Student: How does a binder grip a surface that mixes arginines and lysines with exposed loop backbone and small hydrophobic patches? That is the problem at this site on polynucleotide kinase, and our starting point is an 80-residue minibinder.

The target sequence: MNRKNLTSAAPVLGVDIGRVIIEGDGPDTNFVGGSEADAMRAPAVPGAIEALTRLCRRFEGRVWLVSKCGSKVQQRTRQWLDRTRFFQTTGIPYGHVRFCRDRKDKAPICAELGIGLFVDDRLDVLQAMSGVVPHRFQFLASEAPEGIVPVRSWVEAEAAILEDALLAIAG

The starting binder: NPKVKYYFEGDNIIVETEDGKNRIEIPVPPEVRDQVVKLVEKMKEEVETKDLSEREIQDKYKDLYDEIEEVVEKYEKENN

The predicted pose of the binder on its target:
Amino acid sequence: MNRKNLTSAAPVLGVDIGRVIIEGDGPDTNFVGGSEADAMRAPAVPGAIEALTRLCRRFEGRVWLVSKCGSKVQQRTRQWLDRTRFFQTTGIPYGHVRFCRDRKDKAPICAELGIGLFVDDRLDVLQAMSGVVPHRFQFLASEAPEGIVPVRSWVEAEAAILEDALLAIAG
Amino acid sequence: NPKVKYYFEGDNIIVETEDGKNRIEIPVPPEVRDQVVKLVEKMKEEVETKDLSEREIQDKYKDLYDEIEEVVEKYEKENN
């Protein structure tokens, strides 16, 4: 449950990058383990840019990218975001990116930024956020443990995020 | 279960499944190669002996890349 920070009418969304925004597992795609050229050929996950554009408007810019990776993948990720014009297209503020080295480090980042909703494809990451982020969505999942909402696509994710964001405002 | 192979090519370790579905390539200083090989062997055993989905194998490769990168970065920080 959102603890009703004095900005409770202003929900904040966090989004993982790997396999949520940047598709890393297509037939010709190797974003993490391949060359820089391979990484720059990676497409966006279907529907990600469009959904995040709409979500950014609904969240009034309170959307943050939060990703766990080492220095080289961080550099590739920044390069990919720049080359695709991600921030210009979605409207997400350019500085709304945080990187960390350990999957357990996302929870403190979420607490610092006031993130109340988070989308990630990895269950272990979402479980580590328990008690910090009340609304957690497992991307590309048909099922999830209690307390986590499975979403199979950005169509499903966008709808589920907006539903929970409206409930947080109302409560 | 897919077989995992790894080898050094120049400055890089290459780790890949023999079915061609997973591959990482990352430079490793000679000083930490033994440590990196231990990480690769642990992942190789898991992939080859456990009943993992294709997504779980991809996760193992991503985790291995991050672990190797951390080893290399720690070595370079301590020696530069």

Tutor: Polar groups give up water when an interface forms, so they need well-placed partners in return. The binder approaches with its third strand and second helix. All structures and binding effects discussed here are computed, not measured in a laboratory.

Student: What happens with Pro27 to Lys, in the binder's third strand?

Tutor: Predicted binding is essentially unchanged. Proline only grazes target Lys72, and lysine finds no lasting partner, so little is at stake. The starting design remains the current lead.

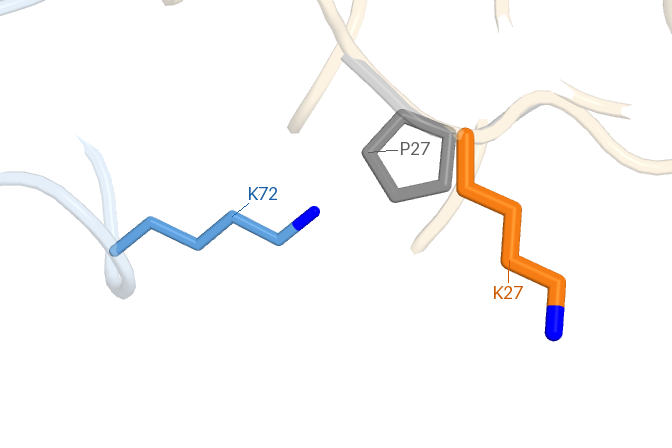
Pro27 to Lys near target Lys72, with the old side chain gray, the new one orange and target residues blue. Each close-up shows one of several predicted models, with close polar atoms joined by dashes; the text goes by what most predictions agree on, which may be fewer bonds.

Student: And Arg23 to Thr in that strand, with Glu73 to Trp in the second helix?

Tutor: The variant ranks about the same and is not kept. Tryptophan rests against target Ser71, whereas glutamate hydrogen-bonds to it and forms a salt bridge with target Arg101. The strand also loses backbone hydrogen bonds to target Asn30 and Gly33. A new bond from binder Tyr65 to the backbone of target Val32 may partly compensate.

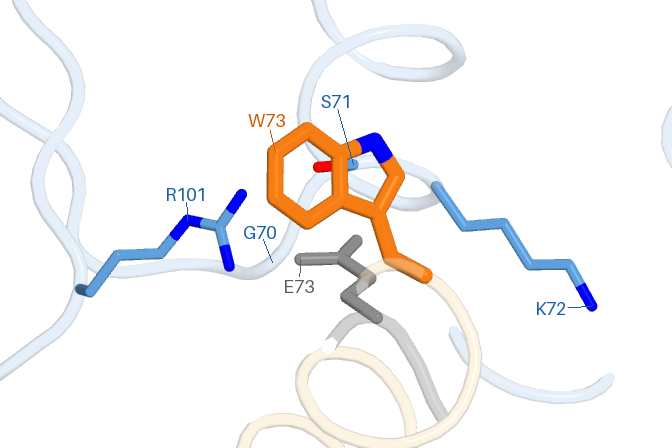
Glu73 to Trp, with target Gly70, Ser71, Lys72 and Arg101.

Student: What about Glu69 to Asp, in the second helix?

Tutor: Predicted affinity is much higher, making this the current lead. Both acids hydrogen-bond to the backbone of target Ser71 and Lys72, at the start of a helix, where exposed amides suit a carboxylate. Aspartate is one methylene shorter and may seat the binder better. Binder Ile26 now touches target Lys72, and binder Tyr65 hydrogen-bonds to target Arg76, although two salt bridges elsewhere disappear.

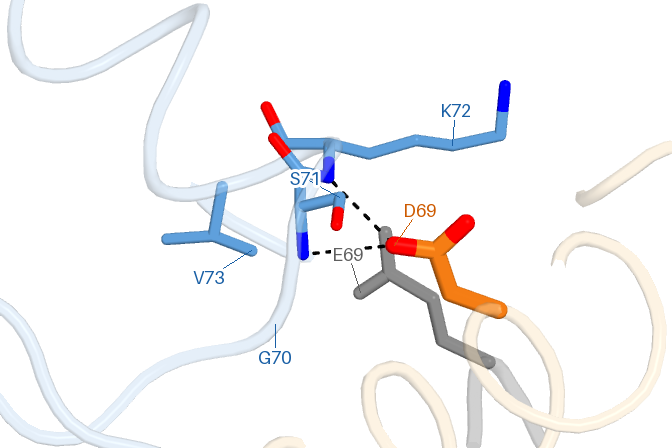
Glu69 to Asp, with target Gly70 through Val73.

Student: Suppose Asn12 to Asp, in the second strand, accompanies Asp69 to Glu.

Tutor: That ranks far lower, so Asp69 stays. Position 12 has no stable contact with the target either way. Glutamate keeps the backbone hydrogen bonds, but those new contacts of binder Ile26 and Tyr65 vanish. This mirrors the previous variant and points to side-chain length at position 69.

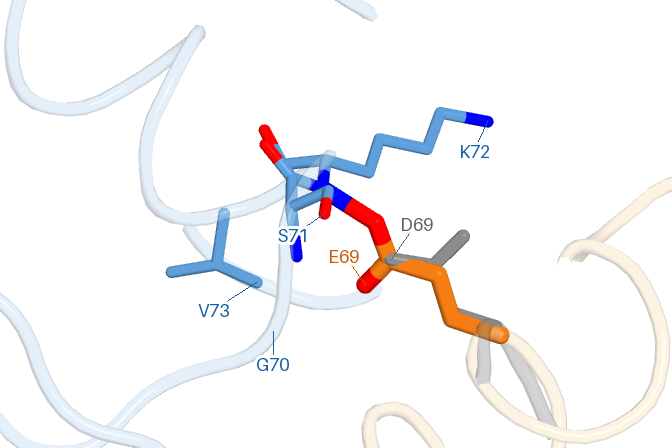
Asp69 to Glu, with target Gly70 through Val73.

Student: How do Asp59 to Tyr and Tyr65 to Ile fare, both in the second helix?

Tutor: The modelled interface deteriorates sharply, and both are dropped. Tyrosine at 59 hydrogen-bonds to the backbone of target Asp121 but gives up salt bridges to target Arg19 and Arg122. Binder Tyr65 spans target Val32, Gly33, Lys72 and Val73 and bonds to Arg76, while isoleucine reaches only Val32. Either loss could be responsible.

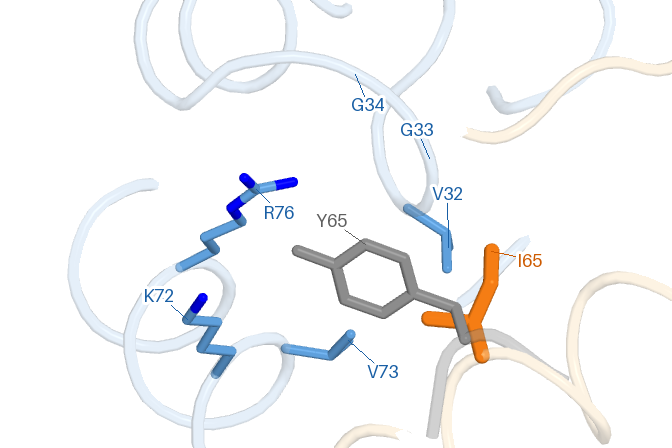
Tyr65 to Ile, with target Val32, Gly33, Gly34, Lys72, Val73 and Arg76.

Student: What of Arg23 to Gln, with Asp63 to Glu in the helix?

Tutor: Predicted binding is reduced, so the current lead stands. Gln23 lacks the backbone hydrogen bond to target Asn30. The longer acid at 63 keeps its salt bridge with target Arg122 but trades target Lys68 for Arg103. Preserving charge need not preserve partners, though the two substitutions' effects cannot be separated.

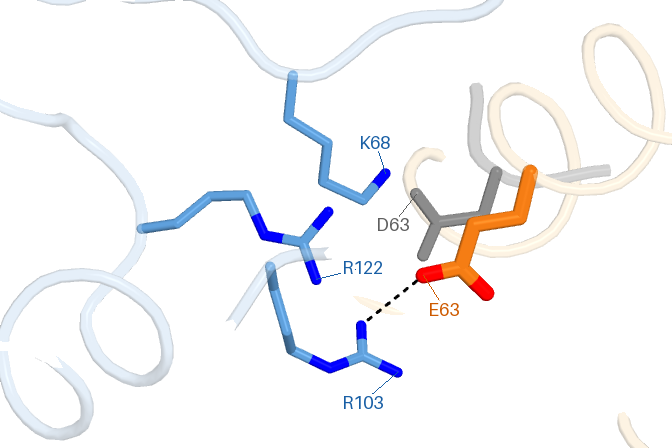
Asp63 to Glu, with target Lys68, Arg103 and Arg122.

Student: And Arg23 to Tyr, with Asp66 to Ser in the helix?

Tutor: This variant ranks much lower and is discarded. It has no reliable predicted placement on the target, so its contacts are unknown. In the current lead, Asp66 nestles against target Cys69 and Gly70 and hydrogen-bonds to the Gly70 backbone. Serine may be too short for that, or the missing charge may matter, but Tyr23 could also contribute.

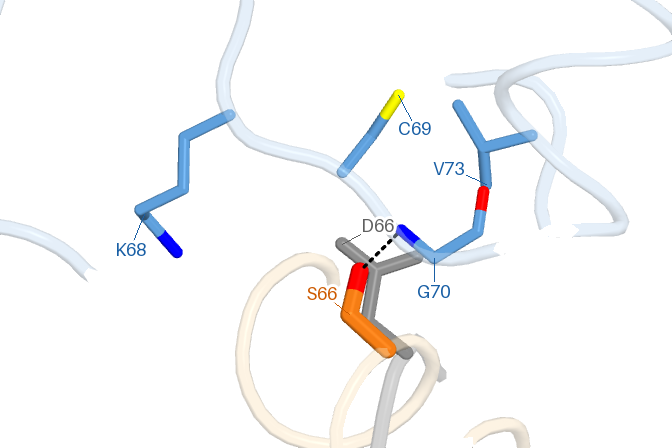
Asp66 to Ser, with target Lys68, Cys69, Gly70 and Val73.

Student: What does Asp59 to Gln do alone?

Tutor: Predicted affinity is far lower, and Asp59 is retained. The binding arrangement becomes uncertain, this time through a single substitution. Aspartate bridges target Arg19 and Arg122, and a longer, neutral amide probably cannot replace that charge pairing.

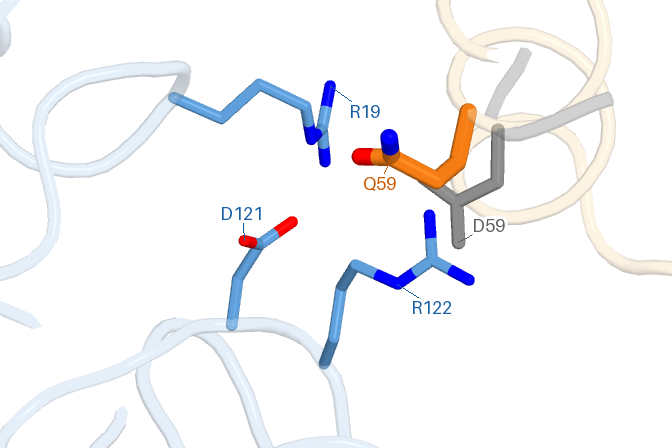
Asp59 to Gln, with target Arg19, Asp121 and Arg122.

Student: How about Asp59 to Ala together with Asp66 to Thr?

Tutor: Predicted binding is greatly reduced, and neither is kept. No trustworthy bound structure emerges. The pair removes the carboxylates facing the target's arginines and its Gly70 backbone. Losing Asp59 might be enough, so threonine's own effect remains unknown.

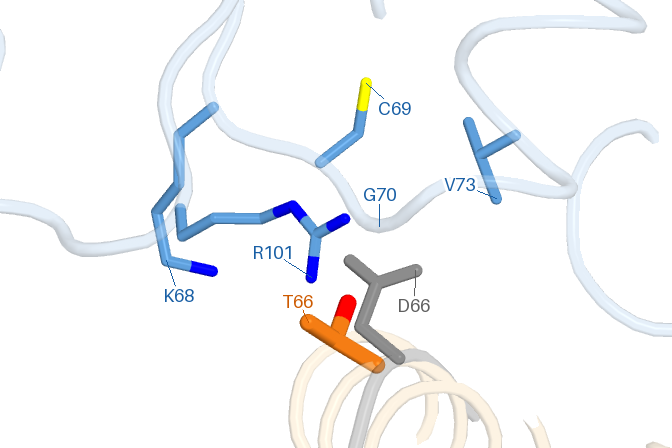
Asp66 to Thr, laid onto the earlier design's pose, with target Lys68, Cys69, Gly70, Val73 and Arg101.

Student: What follows from Ile26 to Asp in the strand and Glu67 to Lys in the helix?

Tutor: The variant ranks lower and is set aside. Asp26 replaces packing against target Lys72 with a salt bridge, but binder residues 24, 25 and 65 lose their contacts with target Gly33. Perhaps the ion pair cannot repay that disturbance. Position 67 makes no persistent contact in either form, although a lysine could be unwelcome near this basic surface.

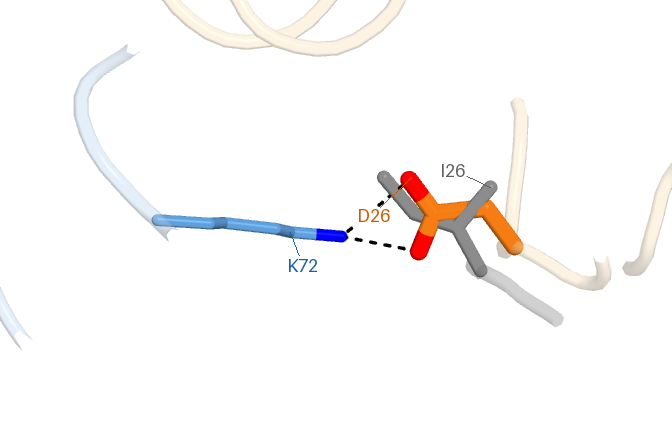
Ile26 to Asp, beside target Lys72.

Student: Consider Glu25 to Arg in the strand, with Tyr61 to Leu in the helix.

Tutor: The modelled interface improves, and both enter the current lead. The backbone hydrogen bond from position 25 shifts from target Gly33 to Val32, and the arginine lies along target Gly33 and Gly34. Binder Arg23 also gains a bond to the Gly33 backbone. A better fit to this loop is plausible, but position 61, despite lacking stable target contacts, could act indirectly.

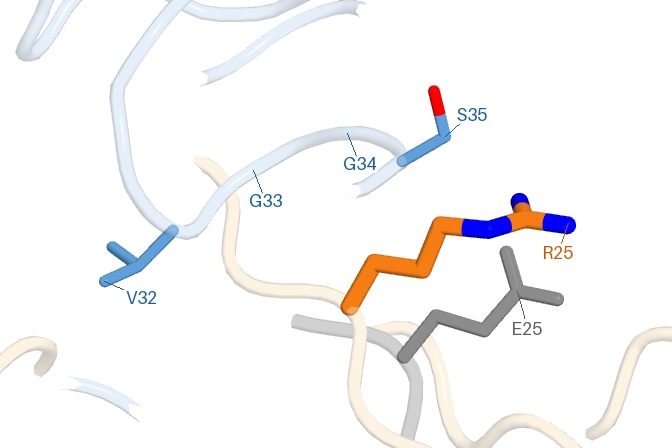
Glu25 to Arg, with target Val32 through Ser35.

Student: What about Asn22 to His in the third strand, plus Glu67 to Asp?

Tutor: Predicted affinity is higher, so this becomes the current lead. Asn22 just brushes target Pro27, and neither new residue holds a steady contact in this model. Binder Arg55 now leans against target Arg19, despite their like charges. The contacts do not explain the gain.

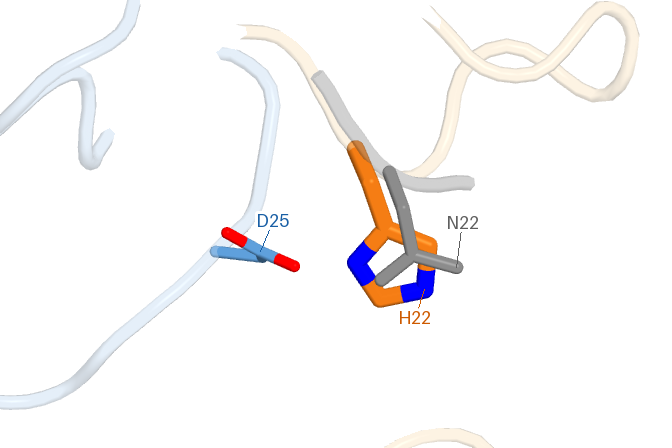
Asn22 to His, with target Asp25.

Student: And Lys21 to Arg, in a binder loop, with Asp69 to Asn?

Tutor: The ranking hardly moves, and the current lead stays. Position 21 engages nothing on the target, before or after. Asn69 still touches target Lys72 but loses the backbone hydrogen bonds, and the strand sheds some loop contacts. Why this costs so little is unclear, but a short polar side chain may matter more at 69 than charge does.

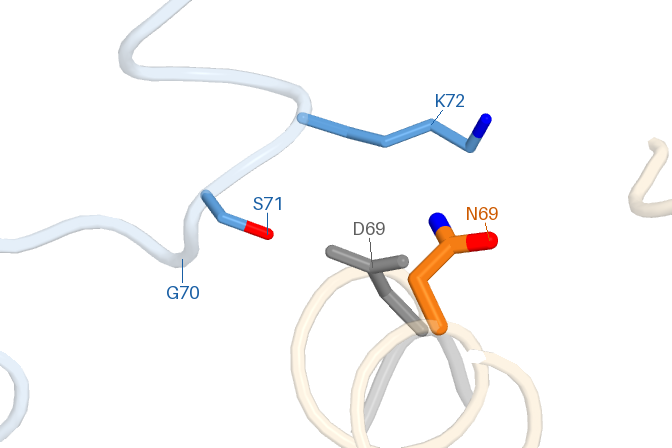
Asp69 to Asn, with target Gly70, Ser71 and Lys72.

Student: How does Lys62 to Ser fare, in the second helix?

Tutor: Predicted binding is reduced, so Lys62 remains. Lysine only skims target Gly18, Arg19 and Val32, and serine has no lasting contact. Elsewhere, salt bridges rearrange and binder Arg55 stops packing against target Arg19. The long side chain may help position its neighbours, though the contacts give no clear cause.

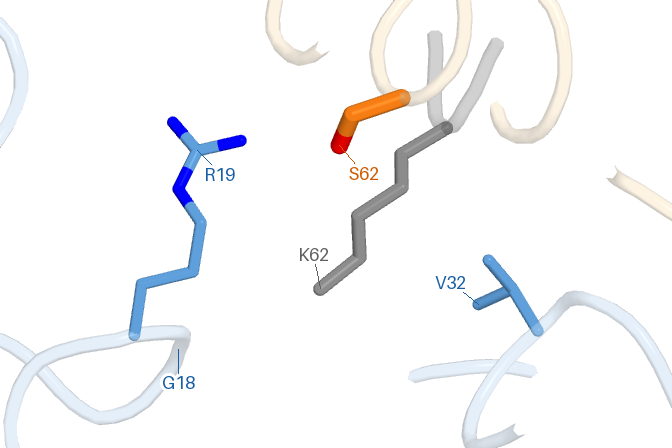
Lys62 to Ser, with target Gly18, Arg19 and Val32.

Student: What happens with Lys60 to Tyr and Tyr65 to Phe, in the same helix?

Tutor: The pair ranks higher and is carried forward. Phenylalanine keeps tyrosine's packing against target Val32, Lys72 and Val73. The hydrogen bond to target Arg76 is already absent before this change, so the hydroxyl appears dispensable. Position 60 has no regular target partner, but removing its positive charge might ease repulsion. Either substitution could supply the benefit.

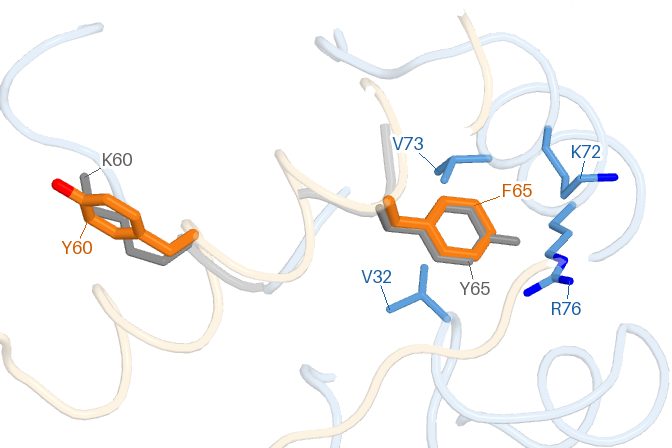
Tyr65 to Phe and Lys60 to Tyr, with target Val32, Lys72, Val73 and Arg76.

Student: And Asp69 to Leu?

Tutor: The modelled interface deteriorates greatly, and aspartate is kept. Leucine touches target Lys72, but its side chain cannot hydrogen-bond to the backbone there. Binder Arg23 and Ile24 also lose their hold on the target loop. Since the asparagine variant tolerates similar losses, the likelier problem is a bulkier, nonpolar group facing exposed amides.

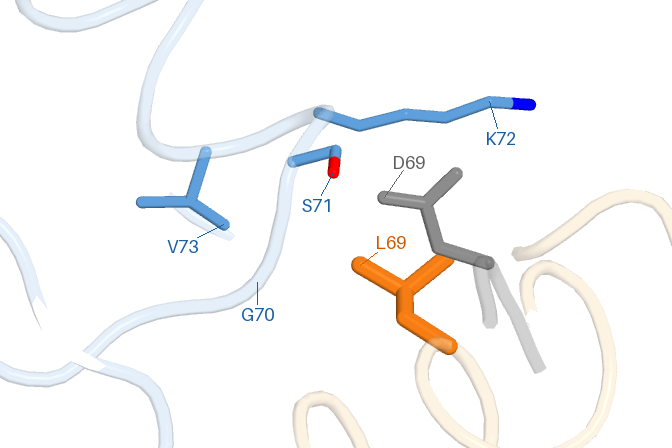
Asp69 to Leu, with target Gly70 through Val73.

Student: Which design comes out best overall?

Tutor: The one combining Asn22 to His, Glu25 to Arg, Lys60 to Tyr, Tyr61 to Leu, Tyr65 to Phe, Glu67 to Asp and Glu69 to Asp. It ranks far higher than the start, and its interface is predicted with confidence.

Its sequence: NPKVKYYFEGDNIIVETEDGKHRIRIPVPPEVRDQVVKLVEKMKEEVETKDLSEREIQDYLKDLFDDIDEVVEKYEKENN

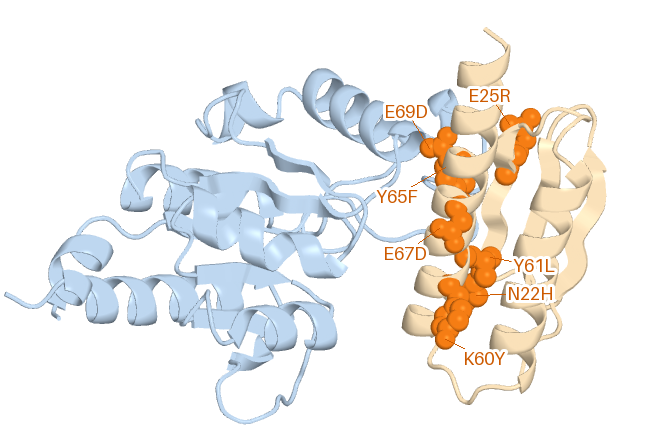
The final complex, with the target pale blue, the binder pale orange and side chains that differ from the start as orange spheres.

Student: So what does this target want from a binder?

Tutor: The predictions favor an acidic helix face with closely fitted side chains. Binder Asp59 pairs with target Arg19 and Arg122. Position 69 suits a short polar residue, with aspartate bonding to the backbone of target Ser71 and Lys72. In the final model, binder Asp63 and Asp66 engage target Lys68, while binder Asp67 and Glu70 reach target Arg101, though no variant isolates those acids.

They also favor an aromatic ring at 65, across target Val32, Lys72 and Val73, and a strand that follows the target loop from Val32 to Gly34, with binder Arg25 along that loop and binder Ile26 against target Lys72.

The changes to avoid, by these predictions, are neutralizing Asp59, placing glutamate or leucine at 69, and shortening Lys62 to serine. Paired substitutions also cast doubt on removing the ring at 65 or the acid at 66, lengthening Asp63, and trading the packing of Ile26 for a salt bridge.